Side-chain edits in an antibody Fv modelled against ribosomal protein bL21

The starting design was an antibody Fv that sat across a surface made mostly of strands on bL21 (rplU), a large ribosomal subunit protein from Prochlorococcus marinus. All structures and binding changes described here were predicted by computer, and none was measured.

Target sequence: MAEKPAAKPKAAAAKAEAKDQSDSYAIVEASGQQFWLQPNRYYDLDRLQAAVDDTVTLENVLLIKDGKNDTTVGQPYVKGASVELKVMDHRRGPKIIVYKMRPKKKTRRKNGHRQELTRVMVQSISIDGKALS

Starting design: VH: QVQLQESGPGLVKPSQTLSLTCTVSGYSITSLYFWHWIRQHPGKGLEWIGSIYYSGTTKYNPSLKSLVTISADTSKNQFSLKLSSVTAADTAVYYCARSEWRLLGYFDYWGQGTTVTVSS VL: DIQMTQSPSSVSASVGDRVTITCKASSSISSYVAWYQQKPGKAPEPLIYAASSLQSGVPSRFSGSGSGTDFTLTISSLQPEDFATYYCQQYYMFPLTFGQGTKLEIK

Predicted structure:
């Protein structure tokens, strides 16, 4: 008489999927731009006022993907989400040339400009204080 | 004409601390370069140990994080590796290397390597 | 961590042969791949960065290709000095990781 458990209890899915943070990312808004941030990668952002080795937390998170699992989309921001960055260095970017035309004098001016940048390493992406795994 | 030269003891006893120094010639270690330690185990492949960025910031391989310290001495134009509590598994050829800012993690110059044996 | 898997582990070939070595990343690394040549008793030497860009001074018989997860180093006409072990390496994400190497032996 043995038969009956119509459905198996499952436990099988418990360990499968969210192991590899290399698939996690967050889209954040900073200075009017969007950045796709992955853990353990560096990015060059507009200059931040933090010192080298400081931790900076971004909270304007538009979207989080949690490994191979769910994508959470903000309205406009994902509530309770944050991205923790470590400041690696500050530098000026490559020189760019800005042309300025002066119609009345028919002259062209050539100005050099270098954007101030901060290189950051993404330490973690979190929701409600819990880092994604 | 960048040159990197590793120095340190070739033999270390188990449980001691391995200390190596990389002397950089031709450029300041505070230039726009990143400085790394990499090792190669006998008959095996290469393993990145960690880096010190020209700003002083460090990043370590998680497999060694609590055991490794990398530091710089800008007055001597050197950067150094300390690896604590060594075992025979730490026997390897140790290299220092550098990366340019734009290609962080690509090693465009390597030292000649120094062999470290951990033996009781 | 991103694992880099090379194949083959070794290859024997004759001078003049075309040799292809492959490297597969465990997840996408865009084109953040380098290739190194290592001769016995010497440090690795850079050959290729950004998957396909030749390091200065490297002979044009070496080339690299690929993007995403699958990458290839090709030697178009093998020379005697190409006897070495070759490593791929990703620099997309920390920790930086290397393939296990491919030993090229010349018959």
């Amino acid at each position: 008489m043995a038969e009956k458990p119509a459905a198996k209890p499952k436990a099988a899915a418990a360990k499968a999927e969210a192991k590899d943070q290399s698939d996690s990312y967050a889209i954040v808004e900073a200075s009017g731009q969007q950045f796709w941030l992955q853990p353990n990668r560096y990015y060059d952002l507009d200059r931040l006022q933090a010192a080298v080795d400081d931790t900076v937390t971004l909270e304007n998170v538009l979207l989080i993907k949690d490994g191979k699992n769910d994508t959470t989309v903000g309205q406009p921001y994902v509530k309770g989400a944050s991205v923790e960055l470590k400041v690696m260095d500050h530098r000026r970017g490559p020189k760019i040339i800005v042309y300025k035309m002066r119609p009345k004098k028919k002259t062209r001016r050539k100005n050099g400009h270098r954007q101030e940048l901060t290189r950051v390493m993404v330490q973690s992406i979190s929701i409600d204080g819990k880092a994604l795994s | 004409q960048v040159q990197l030269q590793e120095s340190g003891p070739g033999l270390v006893k188990p449980s001691q601390t391995l200390s190596l120094t990389c002397t950089v010639s031709g450029y300041s270690i505070t230039s726009l370069y990143f400085w790394h330690w990499i090792r190669q185990h006998p008959g095996k492949g290469l393993e990145w140990i960690g880096s010190i960025y020209y700003s002083g910031t460090t990043k370590y391989n998680p497999s060694l994080k609590s055991l490794v310290t990398i530091s710089a001495d800008t007055s001597k134009n050197q950067f150094s590796l300390k690896l604590s509590s060594v075992t025979a598994a730490d026997t390897a050829v140790y290299y220092c290397a550098r990366s340019e800012w734009r290609l962080l993690g690509y090693f465009d110059y390597w030292g000649q390597g120094t062999t470290v044996t951990v033996s009781s | 961590d991103i694992q880099m898997t090379q194949s083959p582990s070794s290859v024997s070939a004759s001078v003049g042969d075309r040799v292809t070595i492959t490297c597969k990343a465990s997840s996408s690394i865009s084109s953040y791949v380098a290739w190194y040549q290592q001769k016995p008793g010497k440090a690795p030497e850079p050959l290729i960065y950004a998957a396909s860009s030749l390091q200065s001074g490297v002979p044009s018989r070496f080339s690299g290709s690929g993007s995403g997860t699958d990458f290839t180093l090709t030697i178009s006409s093998l020379q005697p000095e190409d006897f070495a072990t070759y490593y791929c390496q990703q620099y997309y994400m920390f920790p930086l990781t290397f393939g296990q190497g491919t030993k090229l032996e010349i018959k």

Numbering runs sequentially along each chain, with no antibody scheme applied, and the binder's residues are labelled heavy or light.

In CDR-H2, heavy Tyr53, Tyr54 and Ser55 gathered around target Met88 and Asp89, while heavy Thr57 and Lys59 hydrogen-bonded to target Asp53 and Asn40, respectively. In CDR-H3, heavy Trp101 lay against target Arg91 and Arg119, and heavy Leu104 against target Tyr42. Light Tyr92, Met93 and Phe94 of CDR-L3 covered target Gln38, Asn40 and Arg41. Each round made one edit to the baseline, meaning the best design up to that point.

Round 1 changed heavy Thr57 to His, and the calculation strongly disfavored it. The threonine had hydrogen-bonded to target Asp53, whereas the histidine variant could not be placed reliably on the target. A rigid imidazole may have fitted poorly where a small hydroxyl had met the carboxylate.

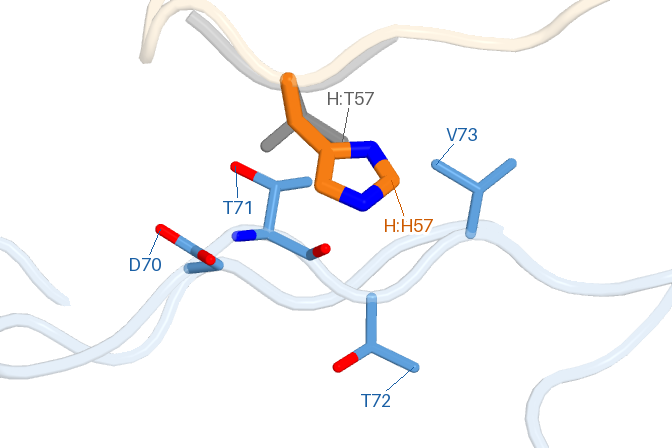
Heavy Thr57 (gray) to His (orange), with target Asp70, Thr71, Thr72 and Val73 in blue and the old binder overlaid on the new pose. Only one of the repeated predictions is pictured each time, with dashes for its possible hydrogen bonds; the text goes by what most predictions agree on, which may be fewer bonds.

Round 2 took heavy Thr57 to Ser, for a predicted gain. Serine kept the hydrogen bond to target Asp53 and the pose shifted, adding a bond from the heavy Thr58 backbone to target Lys86 and contact between heavy Trp101 and target Asp44. Dropping the methyl while keeping the hydroxyl probably let the loop settle differently. Heavy Ser57 entered the baseline.

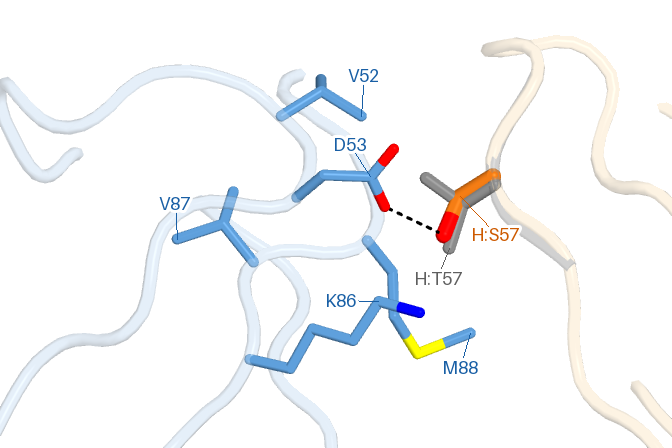
Heavy Thr57 to Ser near target Asp53, Lys86 and Met88, with the old binder overlaid on the new pose.

In round 3, heavy Ser55 to Gly was predicted to be severely damaging. The serine had nestled against target Val52 and Asp89 and hydrogen-bonded to the backbone of target Met88. With glycine, no dependable complex emerged. Losing the hydroxyl and loosening CDR-H2 could both have contributed.

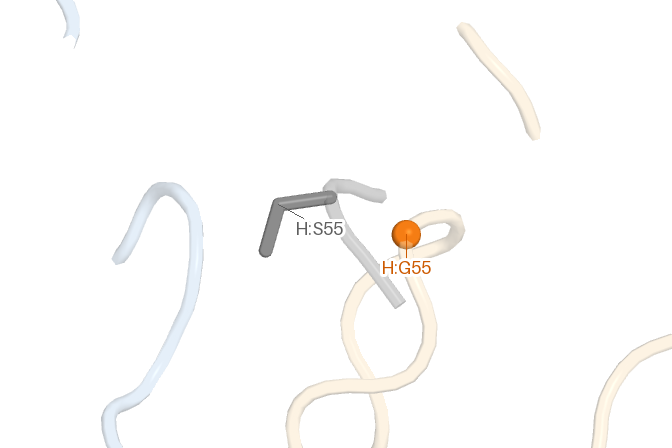
Heavy Ser55 to Gly, with the old binder overlaid on the new pose.

Round 4 changed heavy Tyr53 to Ser, and predicted affinity fell sharply. The ring had rested on target Met88, and without it the binding geometry was uncertain. Methionine pairs well with aromatic faces, and serine was presumably too small to offer a comparable surface.

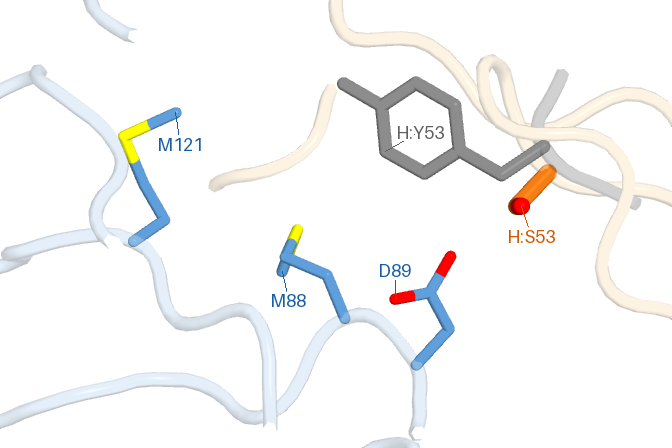
Heavy Tyr53 to Ser, with target Met88, Asp89 and Met121.

Light Tyr92 to His, in round 5, gave a predicted loss. The tyrosine had lain against target Gln38 and Arg41, hydrogen-bonding to the first and, through its own backbone, to the second. The variant adopted a different pose, in which histidine bonded to target Lys65 and touched target Lys68. The shorter ring apparently did not sustain the original arrangement, and its new partners did not compensate.

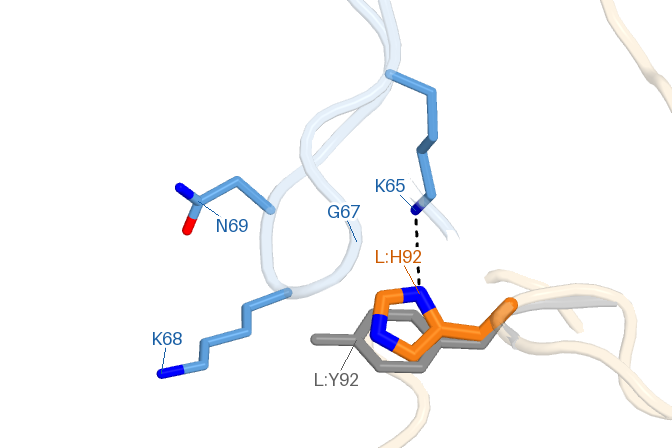
Light Tyr92 to His near target Lys65 and Lys68, with the old binder overlaid on the new pose.

Round 6 took heavy Phe34 to His, which was heavily disfavored by the calculation. This CDR-H1 phenylalanine had only grazed target Asp89 and Arg119, yet the variant had no trustworthy placement. Such faint contacts did not explain the size of the loss, though the hydrophobic ring may have supported neighboring loops.

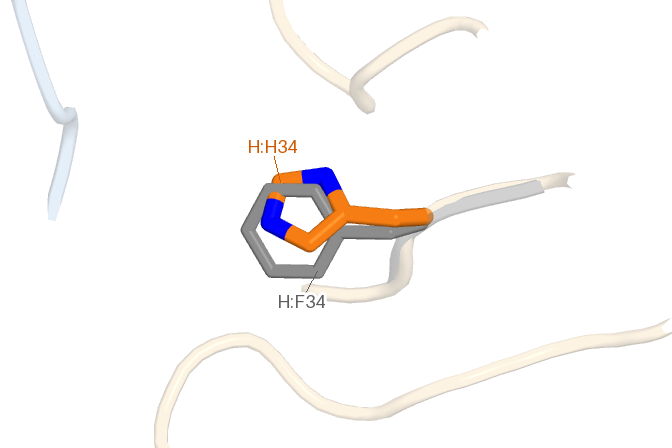
Heavy Phe34 to His, with the old binder overlaid on the new pose.

With light Met93 to Tyr in round 7, predicted affinity fell. Tyrosine kept the methionine's contacts with target Gln38, Asn40 and Arg41, and added hydrogen bonds to target Gln38 and the target Ser22 backbone. The pose shifted, pairing heavy Lys59 with target Glu3 and light Asp1 with target Pro5, while light Tyr92 lost its packing against target Gln38. Disturbing that neighbor may have cost more than the additions returned, so the baseline kept methionine.

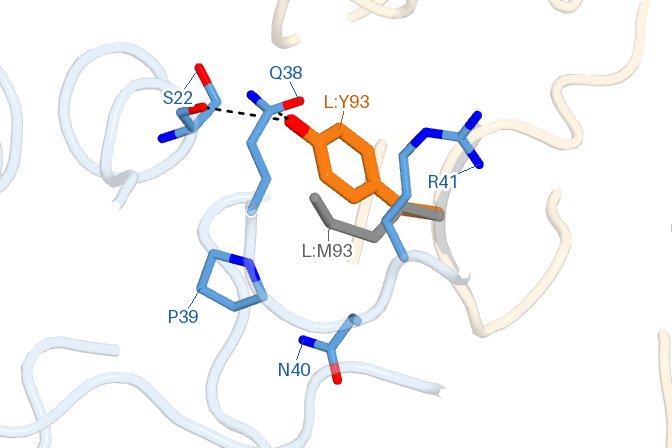
Light Met93 to Tyr near target Ser22, Gln38, Asn40 and Arg41, with the old binder overlaid on the new pose.

Round 8 changed heavy Phe34 to Tyr and was predicted to be advantageous. Where phenylalanine had merely brushed target Asp89 and Arg119, tyrosine hydrogen-bonded to both. A hydroxyl can donate to a carboxylate and accept from an arginine. Histidine is polar too, so the likely advantage lay in keeping the six-membered ring and placing a polar group at its far tip. The edit was carried forward.

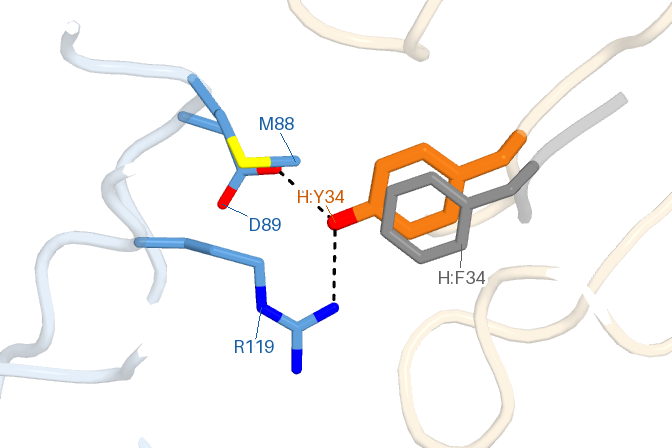
Heavy Phe34 to Tyr, with target Met88, Asp89 and Arg119.

Round 9, heavy Arg102 to Gln, left predicted affinity essentially unchanged. This CDR-H3 arginine had made only glancing contact with target Tyr42 and Pro94, and glutamine found no consistent partner. Elsewhere, light Ser27 met target Lys19, and light Asp1 approached the similarly charged target Asp20. Neither side chain seemed to contribute much at this position, and the baseline stood.

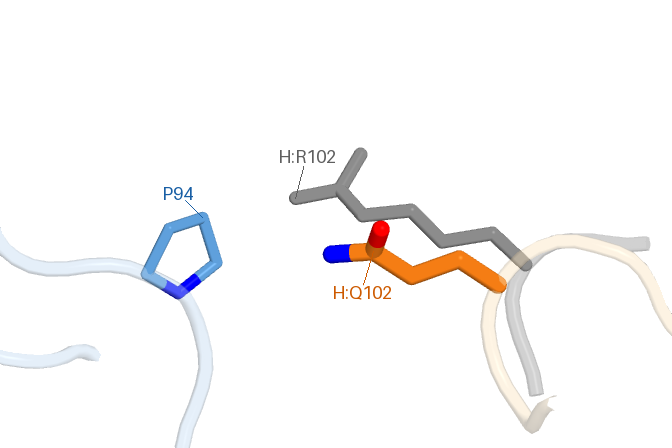
Heavy Arg102 to Gln, with target Pro94.

In round 10, light Tyr92 to Asn brought a large predicted loss. The tyrosine's contacts with target Gln38 and Arg41 gave way to a complex too uncertain to interpret. Together with the histidine result, this suggested that hydrogen-bonding ability was insufficient here without tyrosine's length and broad ring.

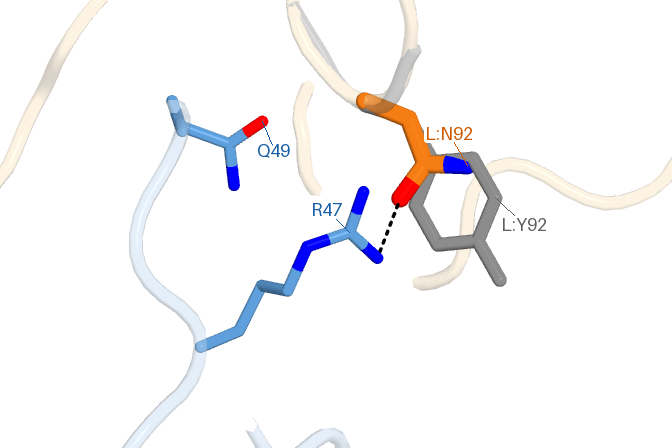
Light Tyr92 to Asn near target Arg47 and Gln49, with the old binder overlaid on the new pose.

Round 11 took heavy Arg102 to Glu, and the calculation favored it. In place of arginine's marginal contacts, glutamate formed a salt bridge with target Arg91, although heavy Tyr54 lost its hydrogen bond to target Asp89. Since neutral glutamine had changed little, the benefit probably came from adding a negative charge more than from removing a positive one. Heavy Glu102 joined the baseline.

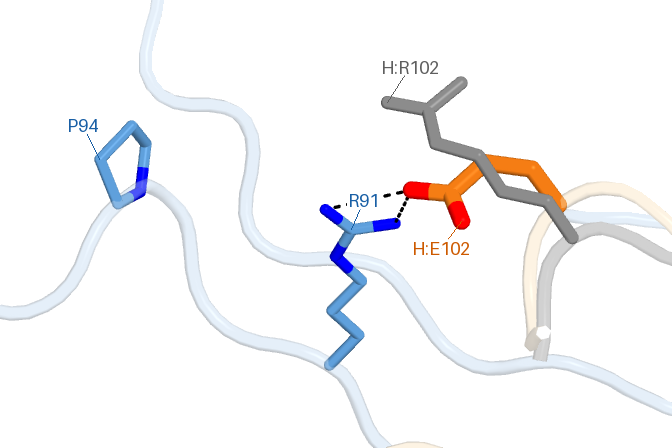
Heavy Arg102 to Glu, with target Arg91 and Pro94.

Light Phe94 to His, in round 12, was predicted to be highly damaging. Phenylalanine had leaned on target Met121 and shared a backbone-to-backbone hydrogen bond with target Asn40, but the variant found no convincing position. Histidine has the same backbone atoms, which pointed to the hydrophobic ring as the support for this part of the loop.

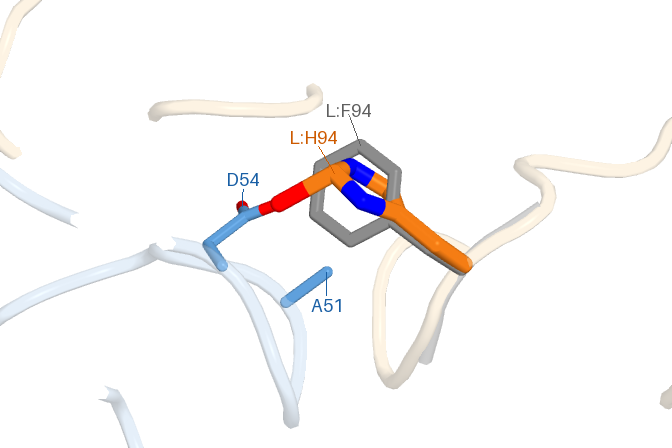
Light Phe94 to His near target Ala51 and Asp54, with the old binder overlaid on the new pose.

Round 13 changed heavy Ser57 to Leu, which was predicted to be tolerated, with no clear gain. Leucine exchanged the hydrogen bond to target Asp53 for packing against that residue and target Met88. Heavy Trp101 reached target Leu117, and light Ser27 and Asp70 met target Asp23 and Ala2, respectively. Meanwhile, heavy Tyr54 lost its bond to the target His90 backbone, and light Met93 left target Arg41. These trades apparently balanced, so bulk alone was unlikely to explain the earlier histidine result here. Serine stayed.

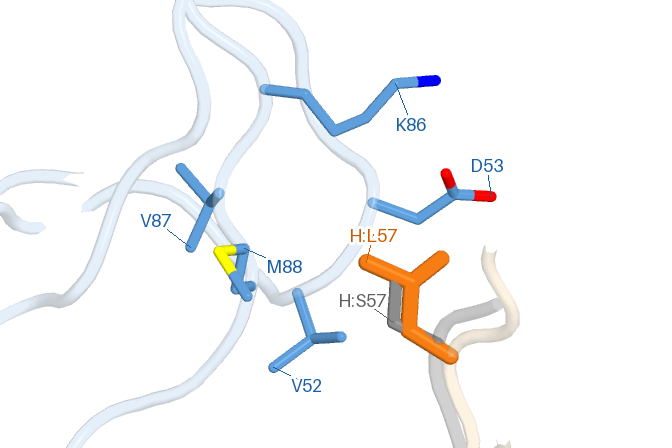
Heavy Ser57 to Leu, with target Val52, Asp53, Lys86 and Met88.

In round 14, heavy Trp101 to Asp was about neutral in the calculation. Tryptophan had touched target Asp44, Arg91 and Arg119 and hydrogen-bonded to target Asp89. Aspartate kept the backbone bond to target Arg119 and the contact with target Arg91, now with a salt bridge. Heavy Tyr54 switched its hydrogen bond from target His90 to Asp89, heavy Ser57 touched target Met88, and heavy Lys59 bonded to target Asn40. Charge pairing and these adjustments seemed to offset the lost ring, and the baseline kept tryptophan.

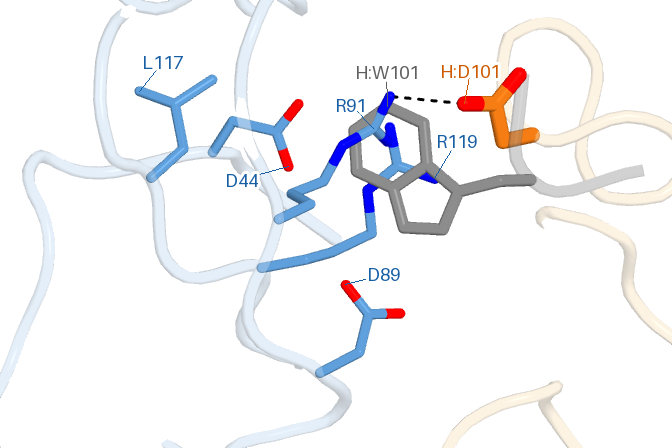
Heavy Trp101 to Asp, with target Asp44, Asp89, Arg91 and Arg119.

The best design overall was the baseline set in round 11, combining heavy Phe34 to Tyr, Thr57 to Ser and Arg102 to Glu. It showed a large predicted gain over the start, and its interface was modelled with confidence.

Final design: VH: QVQLQESGPGLVKPSQTLSLTCTVSGYSITSLYYWHWIRQHPGKGLEWIGSIYYSGSTKYNPSLKSLVTISADTSKNQFSLKLSSVTAADTAVYYCARSEWELLGYFDYWGQGTTVTVSS VL: DIQMTQSPSSVSASVGDRVTITCKASSSISSYVAWYQQKPGKAPEPLIYAASSLQSGVPSRFSGSGSGTDFTLTISSLQPEDFATYYCQQYYMFPLTFGQGTKLEIK

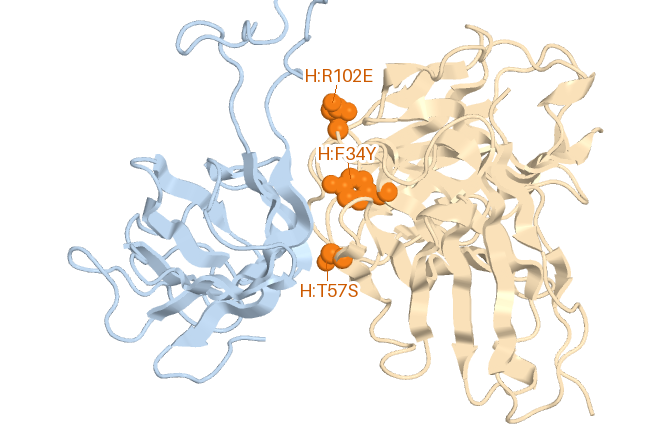
The whole final complex, with the target pale blue, the binder pale orange and the side chains that differ from the start as orange spheres.

Overall, the predictions favored a binder that met this target's methionines with aromatic rings and its charged residues with well-placed polar groups. That meant heavy Tyr53 on target Met88, light Phe94 on target Met121, and light Tyr92 across target Gln38 and Arg41, with flexible light Met93 alongside. It also meant heavy Tyr34 bridging target Asp89 and Arg119, heavy Ser55 bonding to the target Met88 backbone, and an acid at heavy 102 facing target Arg91.

There was room for serine or leucine at heavy 57, and for tryptophan or aspartate at heavy 101. The calculation disfavored glycine at heavy 55, tyrosine at light 93, histidine at every position tried, and smaller polar replacements for the rings at heavy 34 and 53 and light 92 and 94.